Biochemist: The target is a bacterial MIP18 family-like domain-containing protein: MATVDEVRAALRQVIDPEIGHNLVDLGLIYGIDVEEDRVGVTMTFSTPGCPMHDVLVTGVERVVRALPGVSKVDVKVVWDPPWHPGMMADSVRKALGR

The starting binder is a nanobody: QWQLVESGGGLVQAGGSLRLSCTASGFTSNVSIMGWYRQTAGNEREWVAFINSEGRAGYADSVKGRFTISRDNAKNTVYLQMNSLKPEDTAVYYCAAINFRRYDTNWYWGQGTPVTVSS

A model of the two together, with the target as the first chain:
């Protein structure tokens, strides 16, 4: 059975190609829930309507499904509360001039 | 059963300060995101600030630099320090706690605490 911490670590492998930083450090992962072999990931994006969103969702599914003990992955995109640059790790925020 | 209890609202002169608090009770685990929304009569509820379990915070542009959100994870309590208050900050302030899950994202709301800023 995967842990929430193992899922979060795997999600650091998913890089937003426009920004060059991983989804966890960008503050885009709002929730992770694990029930036996099933993992749910709730995430957001900084702007709606970007065509890269489907690519990133697929990347999240792939890295989480690759974890031992995971057979089903569900990814949910939410827009409330709205993402804010303050949610980024300090090092990422400074690197982006925010 | 989760409950959210707000306190700290009231009447204050423009330029003054208030500190709101919100305690979540009945929890068996930590809440992922807590925050504050506000609402004036006849308008939609407006996001004010939120803070995640790592202490990272976001603010609406209208309050940035004047309001500060903080949380005590051990007590499941969130605070909103409101400084340099303006009449346009007058609203009912609602605490929100959000537990994000794939099947149902549970939003929990307090009863609201009125804040009136007089000119």
């Amino acid at each position: 059975m995967a842990t929430v911490d193992e899922v979060r670590a795997a999600l650091r492998q998913v890089i937003d190609p426009e920004i060059g930083h991983n989804l966890v450090d960008l503050g885009l992962i709002y929730g992770i829930d694990v029930e036996e072999d099933r993992v749910g990931v709730t995430m957001t994006f900084s702007t709606p309507g970007c065509p890269m969103h489907d690519v990133l969702v697929t990347g999240v599914e792939r890295v989480v499904r690759a974890l031992p003990g995971v057979s089903k992955v569900d990814v949910k995109v939410v827009w409330d509360p709205p993402w804010h640059p303050g949610m980024m790790a300090d090092s990422v925020r400074k690197a982006l001039g925010r | 059963q989760w409950q959210l209890v707000e306190s700290g609202g009231g009447l204050v002169q423009a330029g003054g300060s208030l500190r709101l608090s919100c305690t979540a009770s009945g929890f068996t685990s930590n809440v992922s995101i807590m925050g504050w929304y506000r609402q004036t009569a006849g308008n939609e509820r407006e996001w004010v600030a939120f803070i995640n379990s790592e202490g990272r915070a976001g603010y609406a542009d209208s309050v940035k630099g004047r309001f500060t959100i903080s949380r005590d994870n051990a007590k499941n309590t969130v605070y909103l320090q409101m400084n340099s208050l303006k009449p346009e900050d007058t609203a009912v302030y609602y605490c929100a706690a959000i537990n994000f899950r794939r099947y149902d994202t549970n939003w929990y709301w307090g009863q609201g605490t009125p804040v009136t800023v007089s000119s």

Where do they meet?

Structural biologist: The target offers strands bearing Tyr30, Asp74 and Lys76, and loops bearing Asp80, Pro81, Pro82 and Met87. The binder's CDR3 lies along the strands, while its CDR2 and framework meet the loops. Numbering is sequential along each chain, not an antibody scheme. All structures and binding changes here are computed predictions rather than measurements.

Biochemist: The first step is p.Asn99Arg in CDR3, where the asparagine has no stable target contact. Tell me if it compromises predicted binding.

Structural biologist: It doesn't; it strengthens it, giving our working design. Arg99 finds no stable partner either, but binder Phe100 gains packing against target Gly31, and binder Asp104's backbone hydrogen-bonds to target Lys76. The benefit may be indirect, through loop shape.

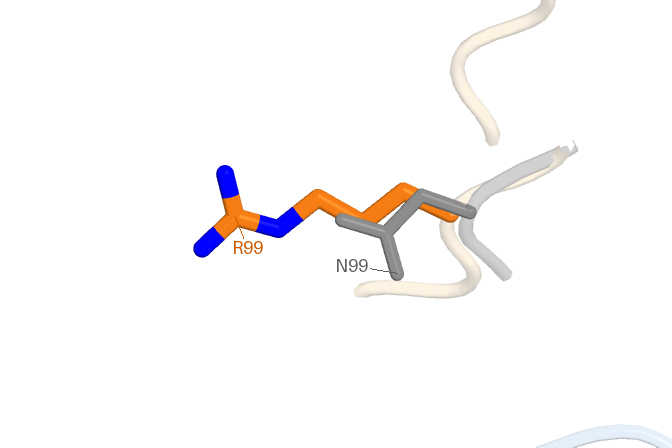
The p.Asn99Arg site, with the old side chain gray and the new orange; target residues, blue in close-ups, are too distant to appear. Dashes in these pictures mark polar contacts in a single prediction; the description keeps to bonds found in a majority of the models.

Biochemist: Binder Phe100 rests against target Tyr30, Gly31 and Thr42, while binder Tyr103 skims target Lys72, Asp74 and Lys76. Is p.Phe100Tyr + p.Tyr103Phe a stronger binder than the working design?

Structural biologist: Yes, predicted stronger, and both mutations stay. Tyr100 keeps those contacts, and Phe103 settles against target Asp74. Both rings survive, so hydroxyl placement may improve the fit, but neither mutation can be credited alone.

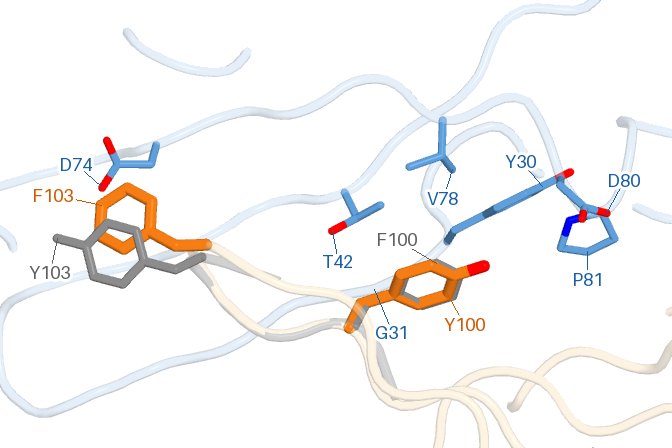
The p.Phe100Tyr + p.Tyr103Phe sites with target Tyr30, Gly31, Thr42, Asp74 and Asp80.

Biochemist: Binder Phe50 contacts target Pro81. Binder Arg56 lies along target Met87 to Ala89, hydrogen-bonding to the backbones of Val24 and Met87. Does p.Phe50Trp + p.Arg56Ile hold on more tightly?

Structural biologist: Seemingly not; its modelled grip loosens greatly. Trp50 meets target Met87 instead of Pro81, and Ile56 has no lasting contact. Isoleucine lacks arginine's reach and side-chain hydrogen bonds, though the bulkier tryptophan may also contribute.

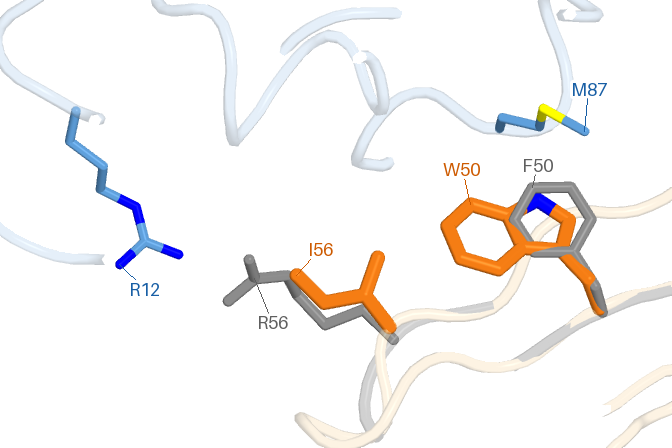
The p.Phe50Trp + p.Arg56Ile sites with target Arg12 and Met87, the old binder overlaid on the new pose.

Biochemist: In CDR1, Ser32 hydrogen-bonds to target Tyr30's backbone. Classify the effect of p.Ser32Arg on predicted affinity: enhancing, neutral or detrimental?

Structural biologist: Detrimental. That bond goes, as does binder Glu54's salt bridge to target Arg12. Arg32 sits near target Arg8, suggesting repulsion between positive charges.

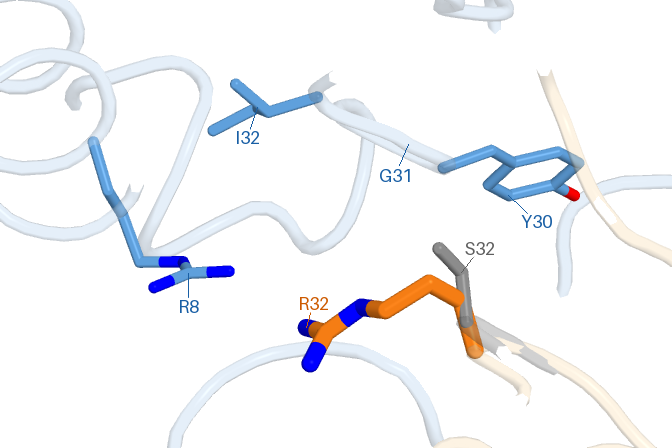
The p.Ser32Arg site with target Arg8, Tyr30, Gly31 and Ile32.

Biochemist: Binder Asn30, also in CDR1, only grazes target Val4. Tell me if p.Asn30Ser compromises binding.

Structural biologist: No, predicted binding is about the same, so the working design stands. Ser30 makes no persistent contact; there was probably little to lose.

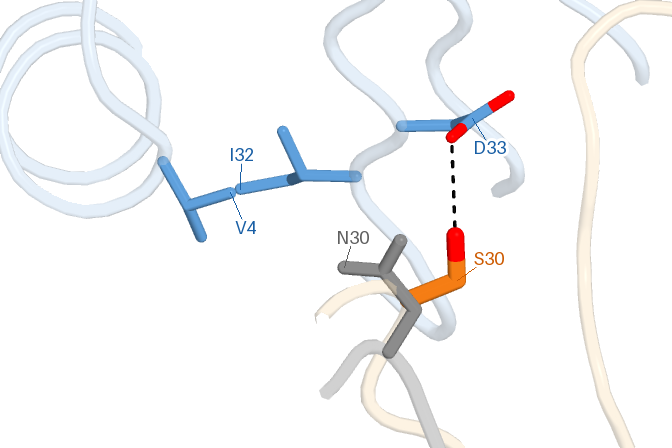
The p.Asn30Ser site with target Val4, Ile32 and Asp33.

Biochemist: In CDR2, Ser53 brushes target Arg8, and Gly58 brushes target His84. Is p.Ser53Gly + p.Gly58Arg a stronger binder?

Structural biologist: No, predicted far weaker, with a placement too uncertain for reading contacts. Arginine might crowd a space suited to glycine, or the new glycine might loosen the loop, but both are guesses.

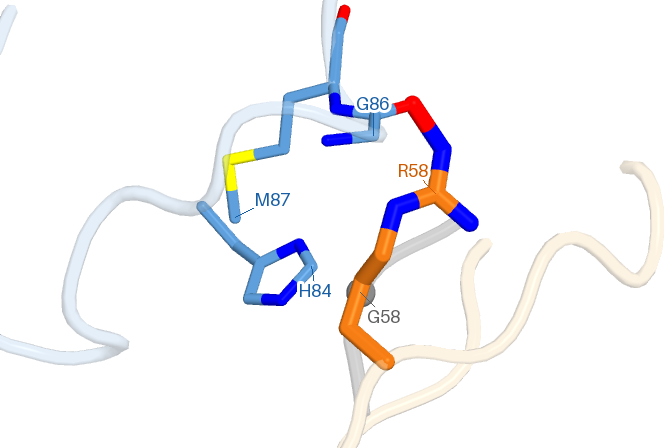
The p.Gly58Arg site with target His84, Gly86 and Met87.

Biochemist: Take p.Ser32Asp + p.Arg56Gly, replacing the serine bonded to target Tyr30 and the arginine lying along the target's Met87 loop. Does this variant hold on more tightly?

Structural biologist: Seemingly not; its computed grip stays similar, and the pair isn't kept. Both new residues touch the target only lightly. Binder Ala57 and Tyr100 gain hydrogen bonds to the backbones of target Gly86 and Asp80, respectively, so gains and losses may cancel.

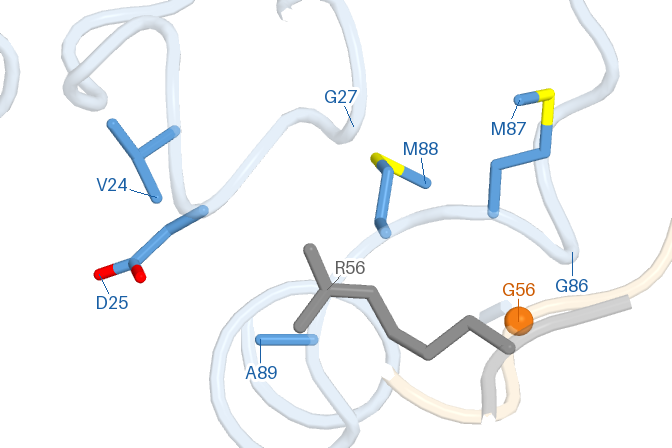
The p.Arg56Gly site with target Val24, Asp25 and Gly86 to Ala89.

Biochemist: Binder Glu54 forms a salt bridge with target Arg12, and binder Ala57 skims target His84, Gly86 and Met87. How would you classify p.Glu54Ile + p.Ala57Ile?

Structural biologist: Strongly detrimental to predicted affinity. Ile54 loses the bridge, and Ile57 still only skims the same residues. Adding hydrophobic bulk without packing it may be costly, though the two effects can't be separated.

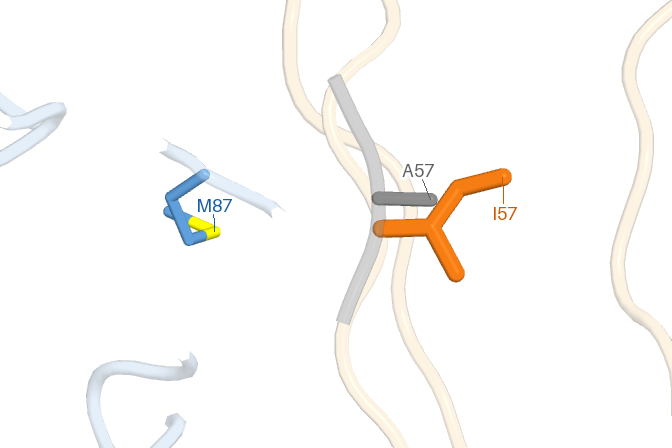
The p.Ala57Ile site with target Met87.

Biochemist: Tell me if p.Ser32Asp alone, replacing the serine bonded to target Tyr30's backbone, compromises binding.

Structural biologist: It doesn't; predicted binding strengthens, and Asp32 joins the working design. It just grazes target Tyr30 to Ile32, while binder Tyr100 gains a hydrogen bond to target Asp80's backbone. Negative charge may suit the neighbourhood of target Arg8. Binder Glu54 loses its bridge with either Asp32 or Arg32, so that loss can't explain their difference. This step also suggests that removing Arg56 cancelled aspartate's benefit earlier.

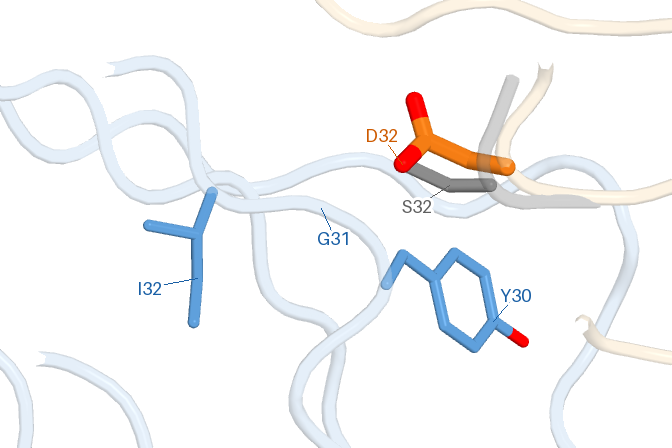
The p.Ser32Asp site with target Tyr30, Gly31 and Ile32.

Biochemist: Binder Ala57 lightly touches target His84, Gly86 and Met87. Is p.Ala57Asn a stronger binder?

Structural biologist: No, predicted equivalent, so alanine stays. Asn57 remains just as peripheral, and although binder Asn52 gains packing against target Met87, that apparently adds little.

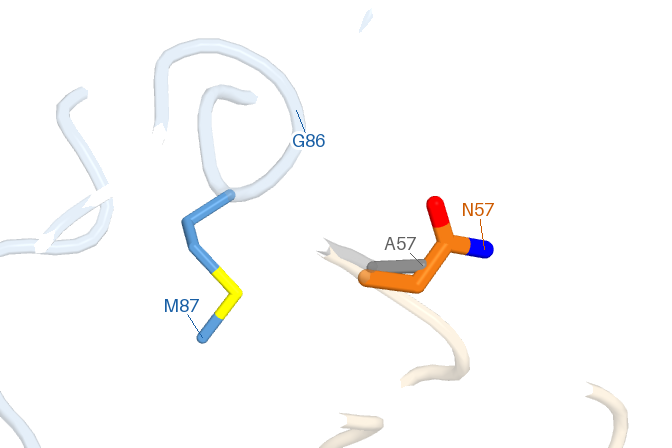
The p.Ala57Asn site with target Gly86 and Met87.

Biochemist: Binder Tyr100 covers target Tyr30, Gly31, Thr42 and Val78, and bonds to Asp80's backbone. Does p.Tyr100Leu hold on more tightly?

Structural biologist: Seemingly not; its predicted grip loosens drastically, and no reliable binding arrangement emerges. Phenylalanine and tyrosine both fit here, so this patch probably needs a broad, flat ring, which leucine lacks.

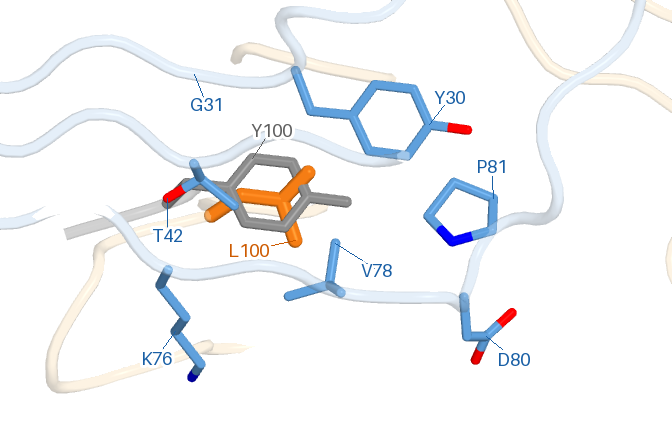
The p.Tyr100Leu site with target Tyr30, Gly31, Thr42, Val78 and Asp80.

Biochemist: Binder Val31 has no stable contact, and Trp107 in CDR3 leans on target Asp80. Classify p.Val31Ile + p.Trp107Tyr: enhancing, neutral or detrimental?

Structural biologist: Enhancing, by prediction, and both carry forward. Ile31 still has no partner, but Tyr107 hydrogen-bonds to target Asp80, plausibly suiting a carboxylate better than ring packing does. Binder Phe50 and Asn52 also gain contact with target Met87, and binder Arg99 forms a salt bridge with target Asp33. Either mutation could be responsible.

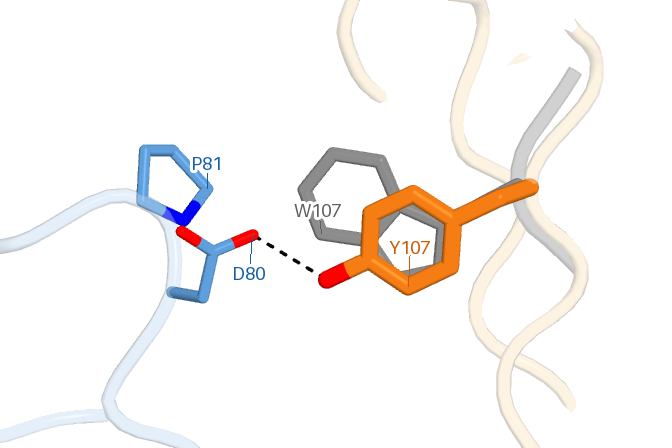
The p.Trp107Tyr site with target Asp80 and Pro81.

Biochemist: In CDR1, Ile33 nestles against target Tyr30 and Pro81. Tell me if p.Ile33Trp compromises binding.

Structural biologist: Yes, predicted binding is compromised. Trp33 keeps those contacts and reaches target Met87, but binder Phe50 and Asn52 lose that methionine. Binder Arg99 loses its salt bridge too, although binder Arg102 gains one with target Glu35. The large ring probably displaces useful neighbours.

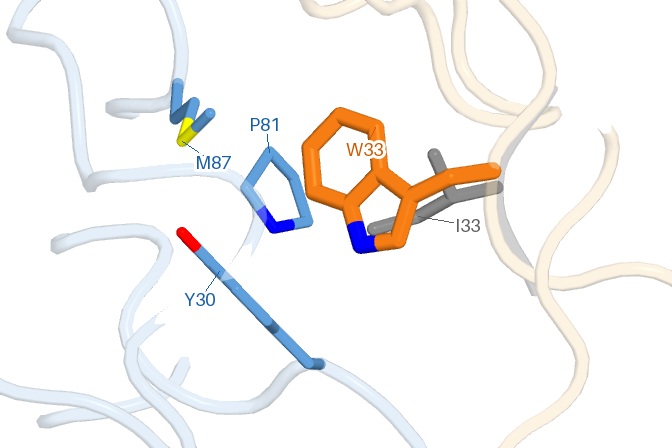
The p.Ile33Trp site with target Tyr30, Pro81 and Met87.

Biochemist: Binder Ser53 now has no consistent target contact. Is p.Ser53Arg a stronger binder than the working design?

Structural biologist: No, equivalent in the prediction, and it isn't adopted. Arg53 finds no partner either, presumably remaining in solvent.

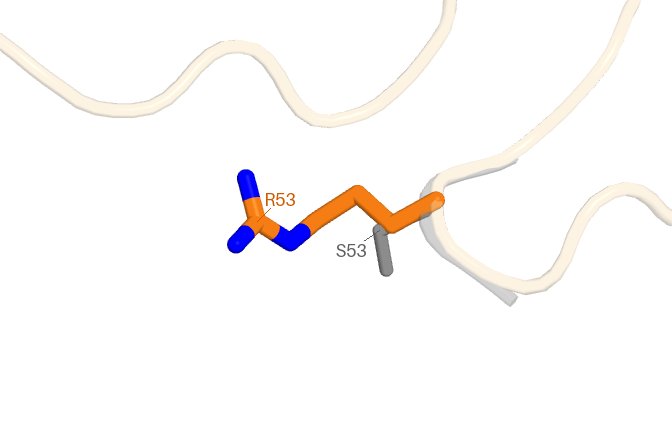
The p.Ser53Arg site, with no target residue near enough to draw.

Biochemist: Binder Glu54 now grazes target Arg8, and binder Tyr107 hydrogen-bonds to target Asp80. Does p.Glu54Asp + p.Tyr107Arg hold on more tightly?

Structural biologist: Seemingly not; its modelled grip stays similar, so neither is kept. The shorter Asp54 makes no lasting contact, while Arg107 forms a salt bridge with target Asp80. One polar partner apparently substitutes for another.

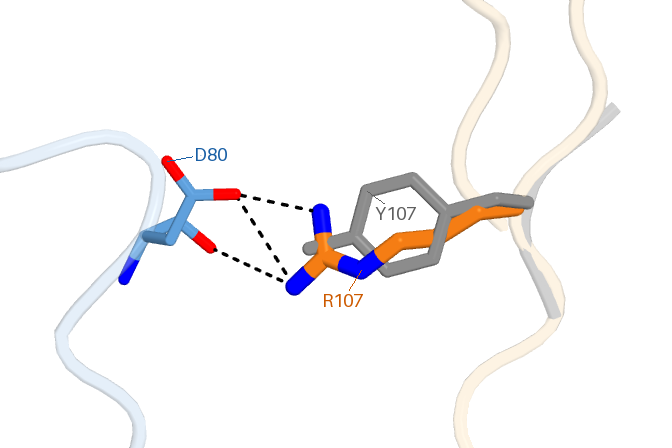
The p.Tyr107Arg site with target Asp80.

Biochemist: Binder Phe50 spans target Pro81 and Met87, and binder Arg101's backbone hydrogen-bonds to target Lys76. How would you classify p.Phe50Leu + p.Arg101Trp?

Structural biologist: Strongly detrimental to predicted affinity. Leu50 retains only Pro81, and Trp101 trades the backbone bond for packing against target Asp33. Binder Ile33, Tyr37 and Trp47 lose contacts with target Pro81, Asp80 and Pro82, respectively. Despite new CDR2 salt bridges, the binder seems to shift off that loop, through either mutation or both.

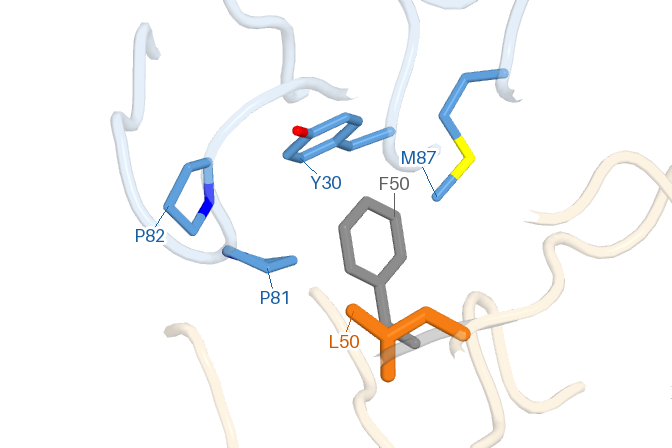
The p.Phe50Leu site with target Tyr30, Pro81, Pro82 and Met87.

Biochemist: Which design comes out best overall?

Structural biologist: The one carrying p.Val31Ile + p.Ser32Asp + p.Asn99Arg + p.Phe100Tyr + p.Tyr103Phe + p.Trp107Tyr: QWQLVESGGGLVQAGGSLRLSCTASGFTSNIDIMGWYRQTAGNEREWVAFINSEGRAGYADSVKGRFTISRDNAKNTVYLQMNSLKPEDTAVYYCAAIRYRRFDTNYYWGQGTPVTVSS

It is predicted to bind far better than the start, with a confidently modelled interface.

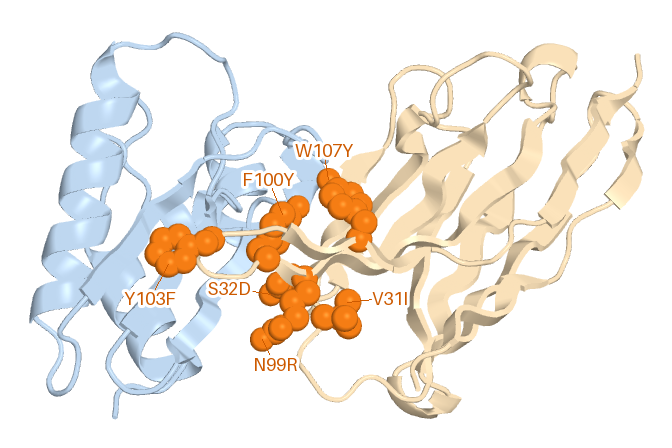
The whole final complex, with the target pale blue, the binder pale orange and the mutated side chains as orange spheres.

Biochemist: So what does this target want from a binder?

Structural biologist: Along the strands, the predictions favor an aromatic ring at binder position 100, where tyrosine covers target Tyr30, Gly31, Thr42 and Val78 and adds a hydrogen bond. Around it, binder Arg99 and Arg102 pair with target Asp33 and Asp74, binder Phe103 adds packing, and the CDR3 backbone holds target Lys76.

At the loops, they favor binder Ile33, Trp47 and Phe50 against the target's prolines, the long Arg56 along target Met87 to Ala89, and polar partners for target Asp80: binder Tyr37, plus tyrosine or arginine at 107. At binder position 32, they favor aspartate and disfavor arginine.

They also argue against leucine at 100 and tryptophan at 33. Replacing Phe50 or adding hydrophobic bulk to CDR2 looks risky too, though that evidence comes only from paired mutations.